# Tuning a small helical binder against a DUF4258 protein

The starting design is a helical minibinder of 86 residues, and the prediction cannot say with confidence where it sits on its target, a DUF4258 domain-containing protein from Bradyrhizobium. Every structure and effect on binding described here is a model's educated guess, not a measurement.

Target sequence: MISLSRHAQLRARQRGISREMIELMLTNADIEKNVGSHCTLVRVSKRHAKTIMRSDKLSKFALIWSEAQAEVVTVFPIHNTAIGRRYRSRH

Starting binder: SRIERLLSVLVSAENPELIIQGLIRNMDRVFSYLSEEIEEAKTDGRLREIIEQFLAALEEYLSDDREFARRIREAQARFDEVKAAN

Co-folded model of the target and the binder:
Amino acid sequence: MISLSRHAQLRARQRGISREMIELMLTNADIEKNVGSHCTLVRVSKRHAKTIMRSDKLSKFALIWSEAQAEVVTVFPIHNTAIGRRYRSRH
Amino acid sequence: SRIERLLSVLVSAENPELIIQGLIRNMDRVFSYLSEEIEEAKTDGRLREIIEQFLAALEEYLSDDREFARRIREAQARFDEVKAAN
């Protein structure tokens, strides 16, 4: 069972993101960015998602991985969200 | 580390075959990460343990894809050299 924080569990449920989808994102990610506090933004590009699944579903979201706790901290839509800007401003 | 993240996914997955197919699809990237972290493991015992566990987990799938299996064996050999030197 992939470790998700309580916040990440809530966000995944709210956005209809399955555990299998999160595992596929972590396994197939071709975009990773250090976002500070020992955390990494992890996502799959649209091109890579279409190659994997013949759909862009894997590219619709990003997640924040905690290197310190080995868990998913949150999951969010990647397009123009306050949540995404908040994490990036924490550099 | 990136290998620690991939290990976490593999050991926790309900369908590890799906994860292994993903690792195979991304093997150039995966083995690039692994090569870098094997070098770092020369001075990092925690990372050595992570790599040991990752390679052991991959060996369960050694017979499924010839190129993936070959790259696992090459990485194992390099890792064995790192362990012997330290």
């Amino acid at each position: 069972m992939i470790s998700l924080s309580r916040h990440a569990q809530l966000r995944a449920r709210q956005r209809g993101i399955s555990r299998e989808m999160i595992e596929l994102m972590l396994t197939n990610a071709d975009i990773e960015k250090n976002v500070g506090s020992h955390c990494t933004l992890v996502r799959v590009s649209k091109r890579h998602a279409k190659t994997i699944m013949r759909s862009d579903k894997l590219s619709k979201f990003a997640l924040i991985w905690s290197e310190a706790q080995a868990e998913v901290v949150t999951v969010f839509p990647i397009h123009n969200t306050a949540i995404g800007r908040r994490y990036r401003s924490r550099h | 580390s990136r290998i620690e993240r991939l290990l976490s996914v593999l050991v926790s997955a309900e369908n590890p075959e799906l994860i292994i197919q993903g690792l195979i699809r991304n093997m150039d990237r995966v083995f690039s990460y692994l090569s870098e972290e094997i070098e770092e493991a020369k001075t990092d015992g925690r990372l050595r343990e992570i790599i040991e566990q990752f390679l052991a987990a991959l060996e369960e799938y050694l017979s499924d894809d010839r190129e993936f299996a070959r790259r696992i064996r090459e990485a194992q050999a390099r890792f064995d050299e790192v362990k012997a030197a330290n």

Each step makes one or more changes to the binder and compares the result with the reference, meaning the best design so far.

1. S1N, A13N and L23T alter the binder's first residue, the loop after its first helix, and its second helix. With the starting placement uncertain, none of the old residues has a known partner. Together, the changes are predicted to loosen the binder's hold on the target. The variant is no easier to place, so no single change can be blamed.

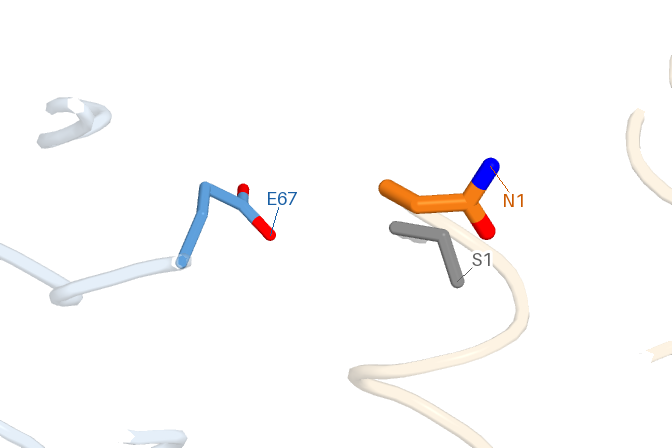
S1N near target Glu67, with the old side chain in gray, the new one in orange and target residues in blue. Each close-up shows one of several predicted models, with close polar atoms joined by dashes; the description keeps to bonds found in a majority of the models.

2. S1E, V9W and E14H put an acid at the binder's tip, a large ring on its first helix and a histidine in the following loop. The old contacts are again unknown. In this binder, the combination reduces predicted binding. Its position remains unresolved, leaving no contacts to explain why.

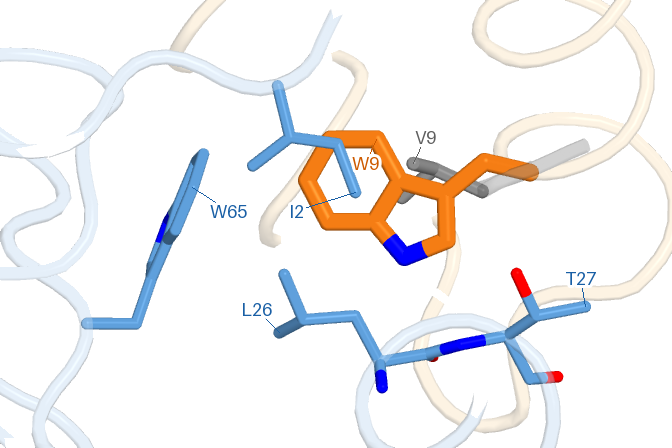
V9W with target Ile2, Leu26, Thr27 and Trp65, the old binder laid onto the new pose.

3. R5L trades a long, positive side chain on the first helix, with no established partner, for a hydrophobic one. Applied to the reference, it is expected to disfavor binding. Leu5 finds no dependable contacts. Losing the charge may matter, though neither model is firm enough to show it.

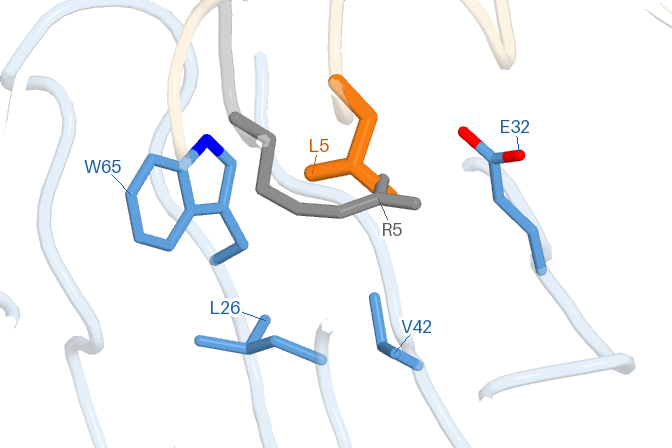
R5L beside target Leu26, Glu32, Val42 and Trp65.

4. Y33M replaces a tyrosine on the second helix, whose contacts are also uncertain, with a flexible methionine. If it goes ahead, the reference is predicted to remain the better binder. The ring and its hydroxyl are gone, but the unsettled pose gives no clue which is missed. The starting design is still the reference.

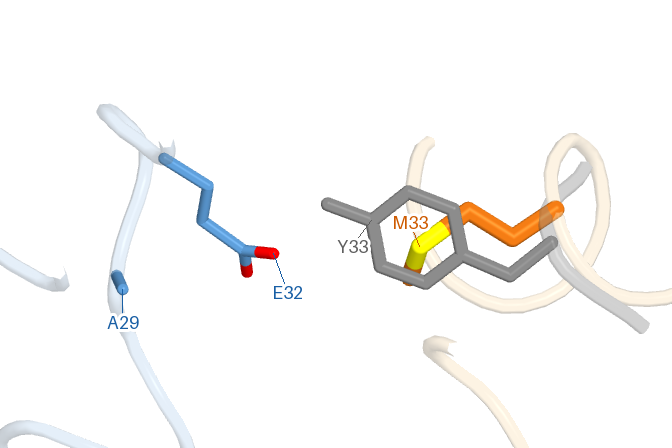
Y33M next to target Ala29 and Glu32.

5. E14K reverses a charge in the first loop, D65H removes an acid from a later loop, and R73A trims a side chain on the fourth helix. None of the old residues has an assignable contact. This variant gains predicted affinity and becomes the reference. The binder now has a credible pose, with its first two helices against the target. Yet Lys14, His65 and Ala73 make no lasting contact there, so the benefit may be indirect, and it cannot be pinned on any one of them.

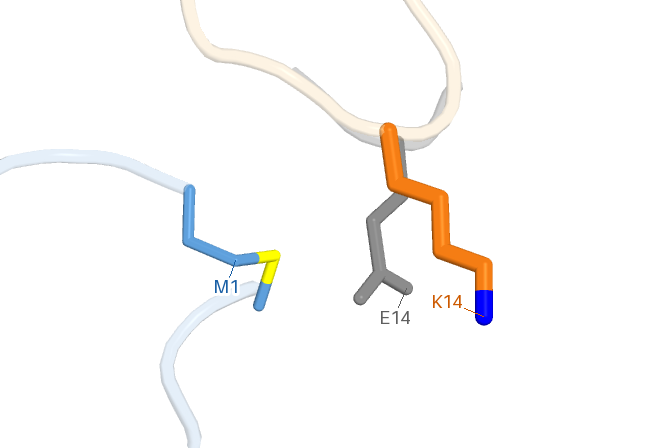
E14K near target Met1.

6. L23F enlarges a leucine on the second helix that rests against the target's Thr27. It leaves the modelled hold on the target much looser. The binder loses its defined position, perhaps because a rigid ring cannot fit the space that leucine fills.

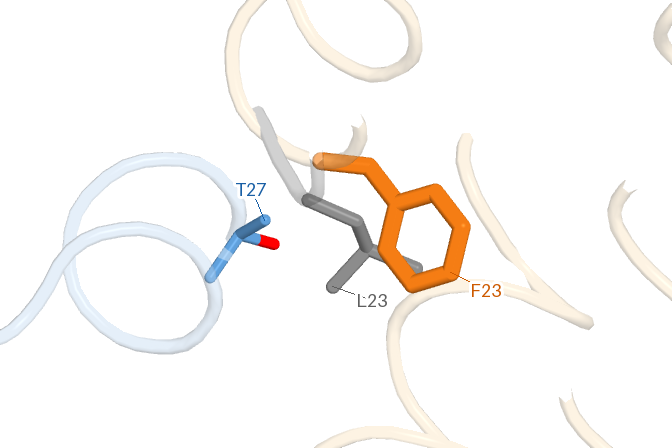
L23F alongside target Thr27.

7. N26S shortens an asparagine on the same helix that hydrogen-bonds to the target's Asn28 and His48. In this binder, the change sharply reduces computed binding, and the pose becomes unreliable. Serine can form hydrogen bonds too, but it probably lacks the reach and the paired donor and acceptor atoms that let an amide serve both partners.

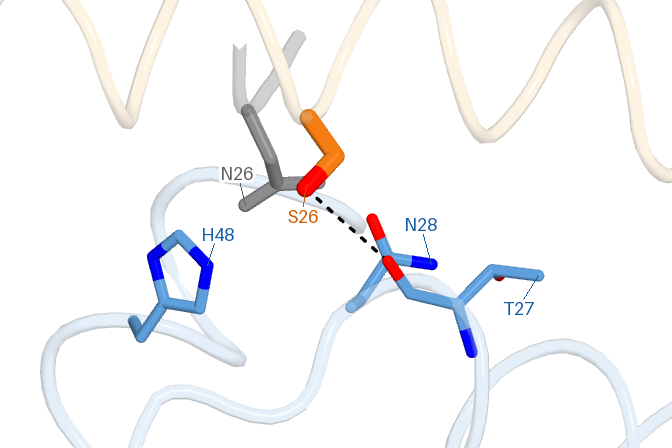
N26S with target Thr27, Asn28 and His48.

8. I24L moves the branch point of a second-helix side chain that has no consistent contact with the target. Applied to the reference, it is predicted to disfavor binding, and the placement turns uncertain. The interface offers no explanation, though the binder's own packing may be sensitive to the shape of this residue.

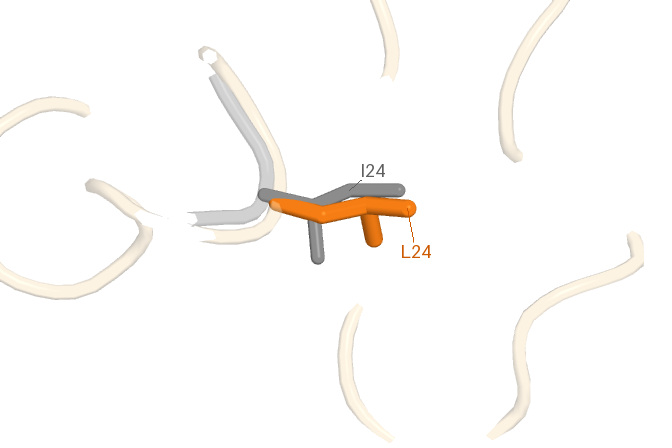
I24L, with no target residue close enough to draw.

9. R25H swaps out a second-helix arginine that lies against the target's Ile52. If it goes ahead, the reference is expected to be the better binder by a wide margin. The variant has no clear docking position. Arginine's long carbon stem can cover a hydrophobic neighbor while its charge stays in water, something the shorter histidine probably cannot imitate.

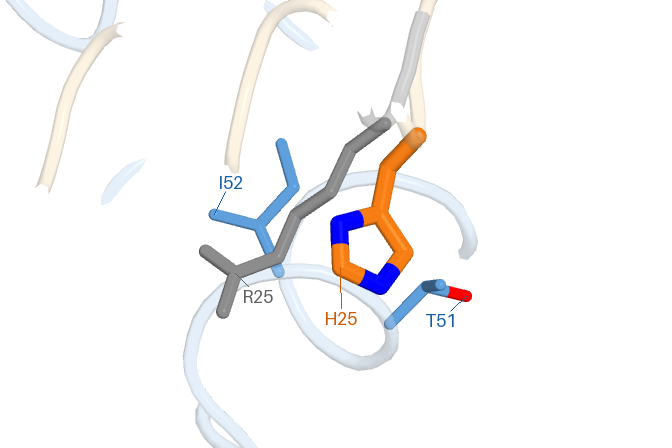
R25H beside target Thr51 and Ile52.

10. G22A adds a methyl group where the second helix just grazes the target's Thr27 and Asn28. The variant loses a great deal of predicted affinity, along with its defined pose. Alanine usually suits a helix better than glycine does, so the likely problem is space: the helix may pass too close to the target to allow a side chain.

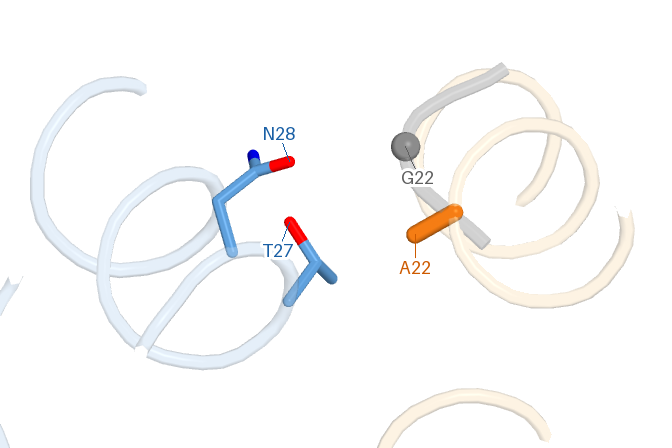
G22A facing target Thr27 and Asn28.

11. V9Y puts an aromatic ring on the first helix, where valine nestles against the target's Glu23 and Leu26. It leaves the predicted hold far looser, and the model can no longer settle on a position. Tyrosine is probably too big for this spot, which is consistent with the poorer showing of the tryptophan-containing variant in step 2.

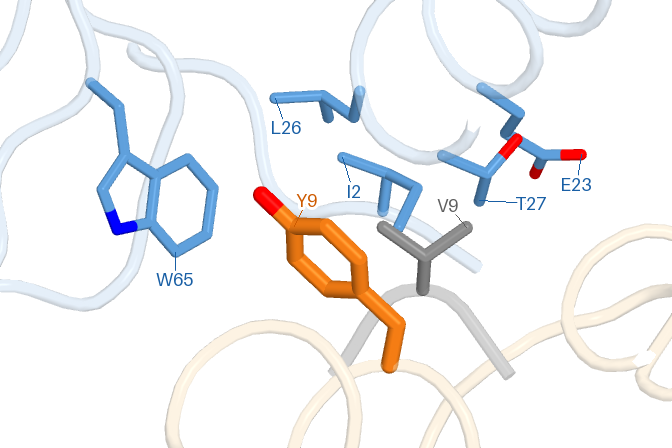
V9Y among target Ile2, Glu23, Leu26, Thr27 and Trp65.

12. L6F enlarges a first-helix leucine that only brushes the target's Leu26 and Thr27. In this binder, it reduces modelled binding, although the pose survives. Phe6 sits against Thr27. The binder's Arg5 gains a hydrogen bond to the backbone of target Leu26 and a contact with Val42, while binder Leu18 meets target Glu20. However, binder Tyr33 loses its hydrogen bond to target Glu32. The ring may shift the helices enough that the new contacts cost more than they return.

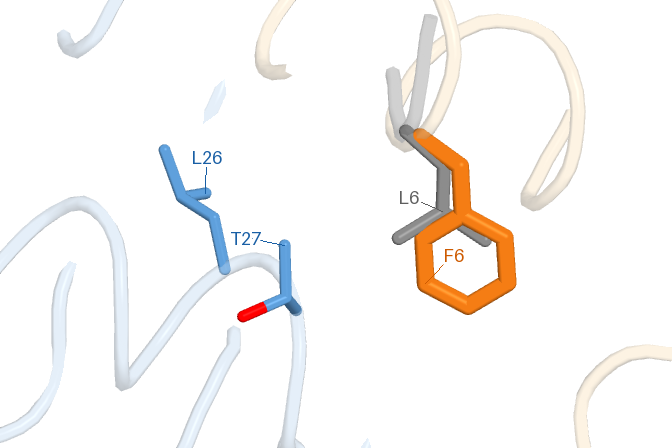
L6F next to target Leu26 and Thr27.

13. S12F changes the end of the first helix. Here Ser12 lies against the target's Met1, shares a backbone hydrogen bond with it, and also hydrogen-bonds to the backbone of Ile2. Applied to the reference, the change is computed to disfavor binding, and the placement becomes doubtful. Phenylalanine has no hydroxyl to offer, and its bulk may keep the two backbones apart.

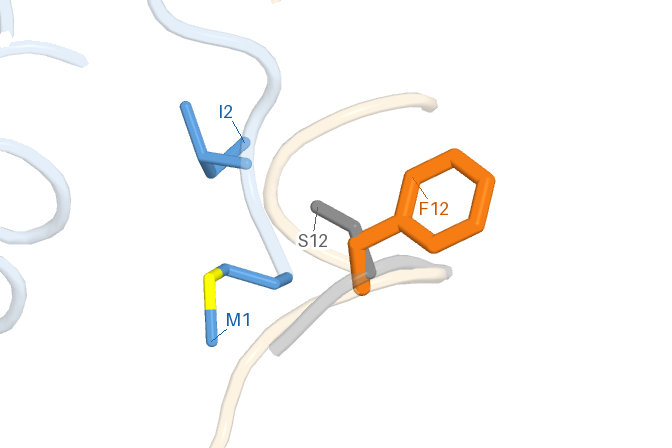
S12F with target Met1 and Ile2.

14. V9L, I19F and N26L arrive together. Val9 contacts the target's Glu23 and Leu26, Ile19 skims Glu23 and Thr27, and Asn26 hydrogen-bonds to Asn28 and His48. If the changes go ahead, the reference is predicted to be much the better binder. No reliable pose remains. Leucine cannot make the amide's hydrogen bonds, and the other two changes could cause crowding, but their effects cannot be separated.

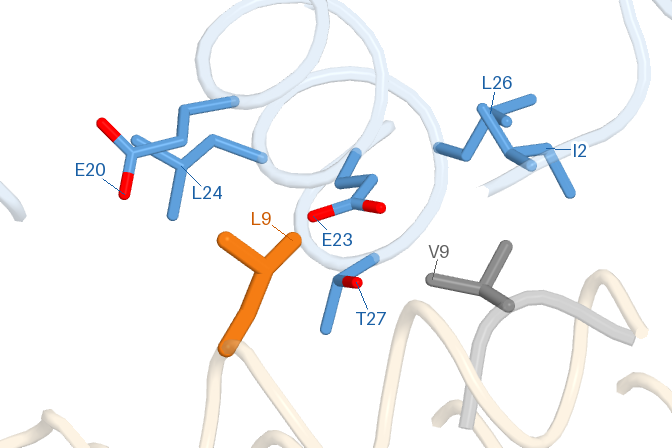
V9L with target Ile2, Glu20, Glu23, Leu24, Leu26 and Thr27, the variant laid onto the earlier design's pose.

15. A13H places a polar ring in the first loop, where alanine makes only a glancing contact with the target's Glu23. The variant suffers a large loss of predicted affinity and cannot be placed with confidence. Histidine can in principle hydrogen-bond to glutamate, but it may be too bulky or poorly angled here.

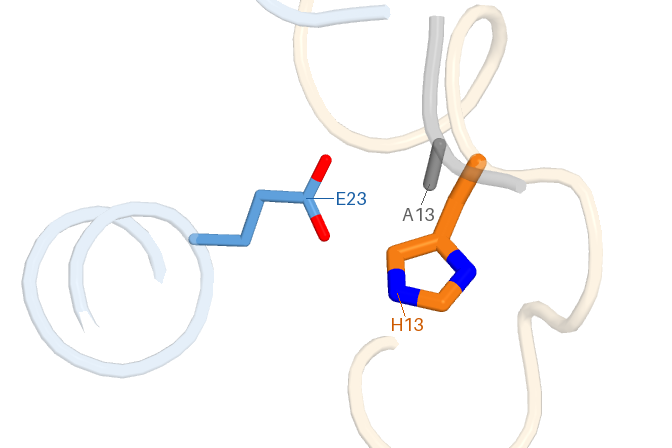
A13H near target Glu23.

16. G22D, N26D and Y33S all fall on the second helix. Gly22 passes close to the target's Thr27 and Asn28, Asn26 bonds to Asn28 and His48, and Tyr33 hydrogen-bonds to Glu32. The set leaves the computed hold much looser, with no dependable pose. Any of the three could contribute: Asp22 needs room, Asp26 lacks the amide's hydrogen-bond donor, and Ser33 probably falls short of Glu32.

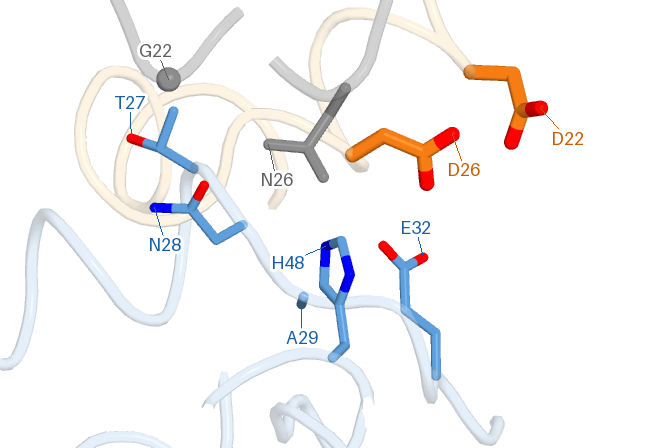
N26D and G22D with target Thr27, Asn28, Ala29, Glu32 and His48, the variant laid onto the earlier design's pose.

17. A13T gives a small, branched side chain with a hydroxyl to the loop position that lightly touches the target's Glu23. In this binder, it greatly boosts predicted binding, and the variant becomes the reference. Thr13 hydrogen-bonds to Glu23, and the binder's neighboring Lys14 now rests on target Met1. Threonine seems to supply a donor at the right distance without histidine's bulk. Asparagine, another donor, appears only alongside other changes in step 1, so it cannot be judged alone.

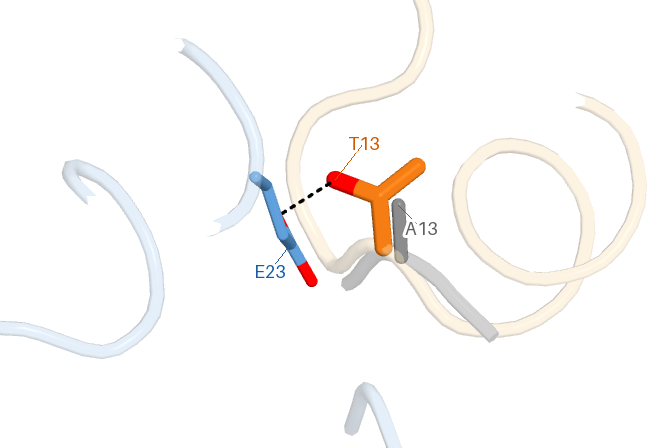
A13T near target Glu23.

18. E4P, K14Y and L18Q span the first helix, the loop and the second helix. Glu4 grazes the target's Ala70, Lys14 lies on Met1, and Leu18 leans against Glu20. Applied to the reference, the trio is expected to disfavor binding strongly, and the docking position is lost. Proline may disturb the helix, and the other two changes may spoil close packing, but none is tested separately.

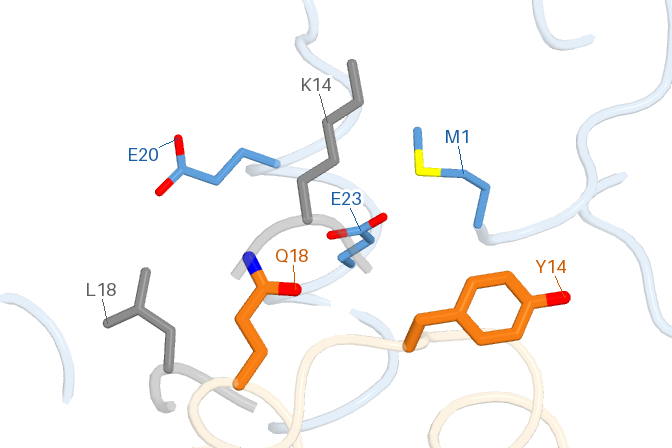
L18Q and K14Y with target Met1, Glu20 and Glu23.

19. I50A shrinks a hydrophobic residue on the third helix that has no persistent contact with the target. If it goes ahead, the reference is predicted to be outperformed, so the variant takes its place. Ala50 also stays out of the interface, and the contacts do not explain the gain. A subtle adjustment in how the binder's helices pack is one possibility.

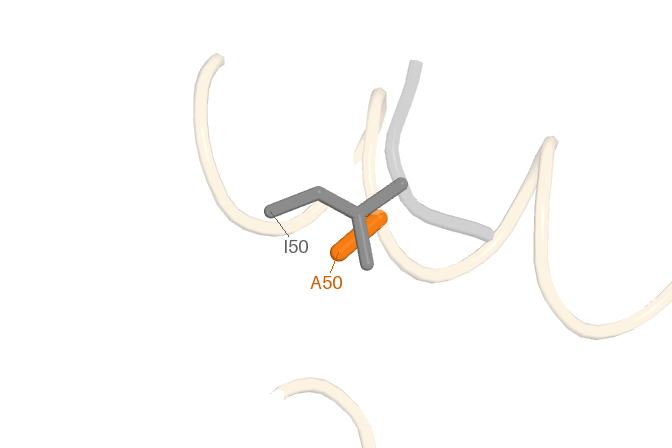
I50A, with no target residue near enough to show.

The best design overall comes from step 19 and carries A13T, E14K, I50A, D65H and R73A. It is predicted to bind far better than the starting design, and its interface is modelled with confidence.

Final binder: SRIERLLSVLVSTKNPELIIQGLIRNMDRVFSYLSEEIEEAKTDGRLREAIEQFLAALEEYLSDHREFARRIAEAQARFDEVKAAN

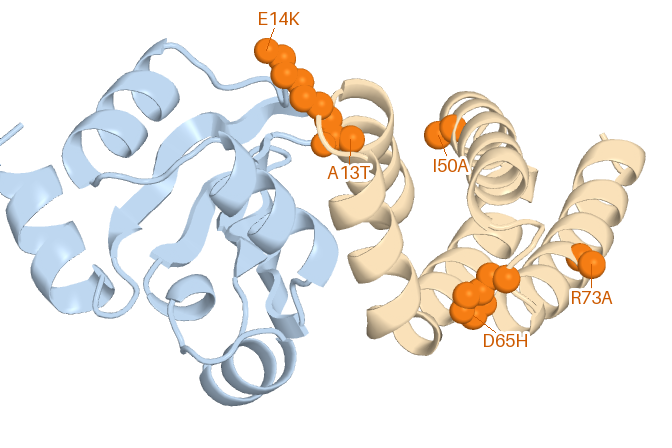
The final complex, with the target in pale blue, the binder in pale orange and the side chains that differ from the start as orange spheres.

## What this target wants from a binder

The predictions favor two helices and their connecting loop laid against an acidic surface with hydrophobic patches. On the binder's first helix, long positive side chains suit the target: Arg2 forms a salt bridge with Glu32, and Arg5 pairs with Glu32 and Glu67 while lying against Leu26, Val42 and Trp65. Binder Glu4 sits near the like charge of target Glu67, a possible weak point.

Farther along, the models favor compact residues. Binder Ser8 meets target Trp65, and Val9 fits against Glu23 and Leu26. Small hydroxyl side chains suit positions 12 and 13, with Ser12 bonding to the start of the target's chain and Thr13 to its Glu23. Beside them, binder Lys14 covers target Met1.

On the second helix, the predictions favor glycine at 22, leucine at 23, a long arginine at 25 against target Ile52, and an asparagine at 26 to reach target Asn28 and His48. Binder Leu18 and Ile19 add hydrophobic packing around target Glu20, Leu24 and Glu23. Binder Arg29 rests on target Asp30, and Tyr33 offers its hydroxyl to target Glu32.

The main thing to avoid is extra bulk at close contacts. Rings at binder positions 6, 9, 12, 13 and 23 all lower predicted binding, as does even a methyl group at 22. Residues away from the interface also deserve care, since changes at 24 and 50 move the prediction in opposite directions without any steady contact with the target.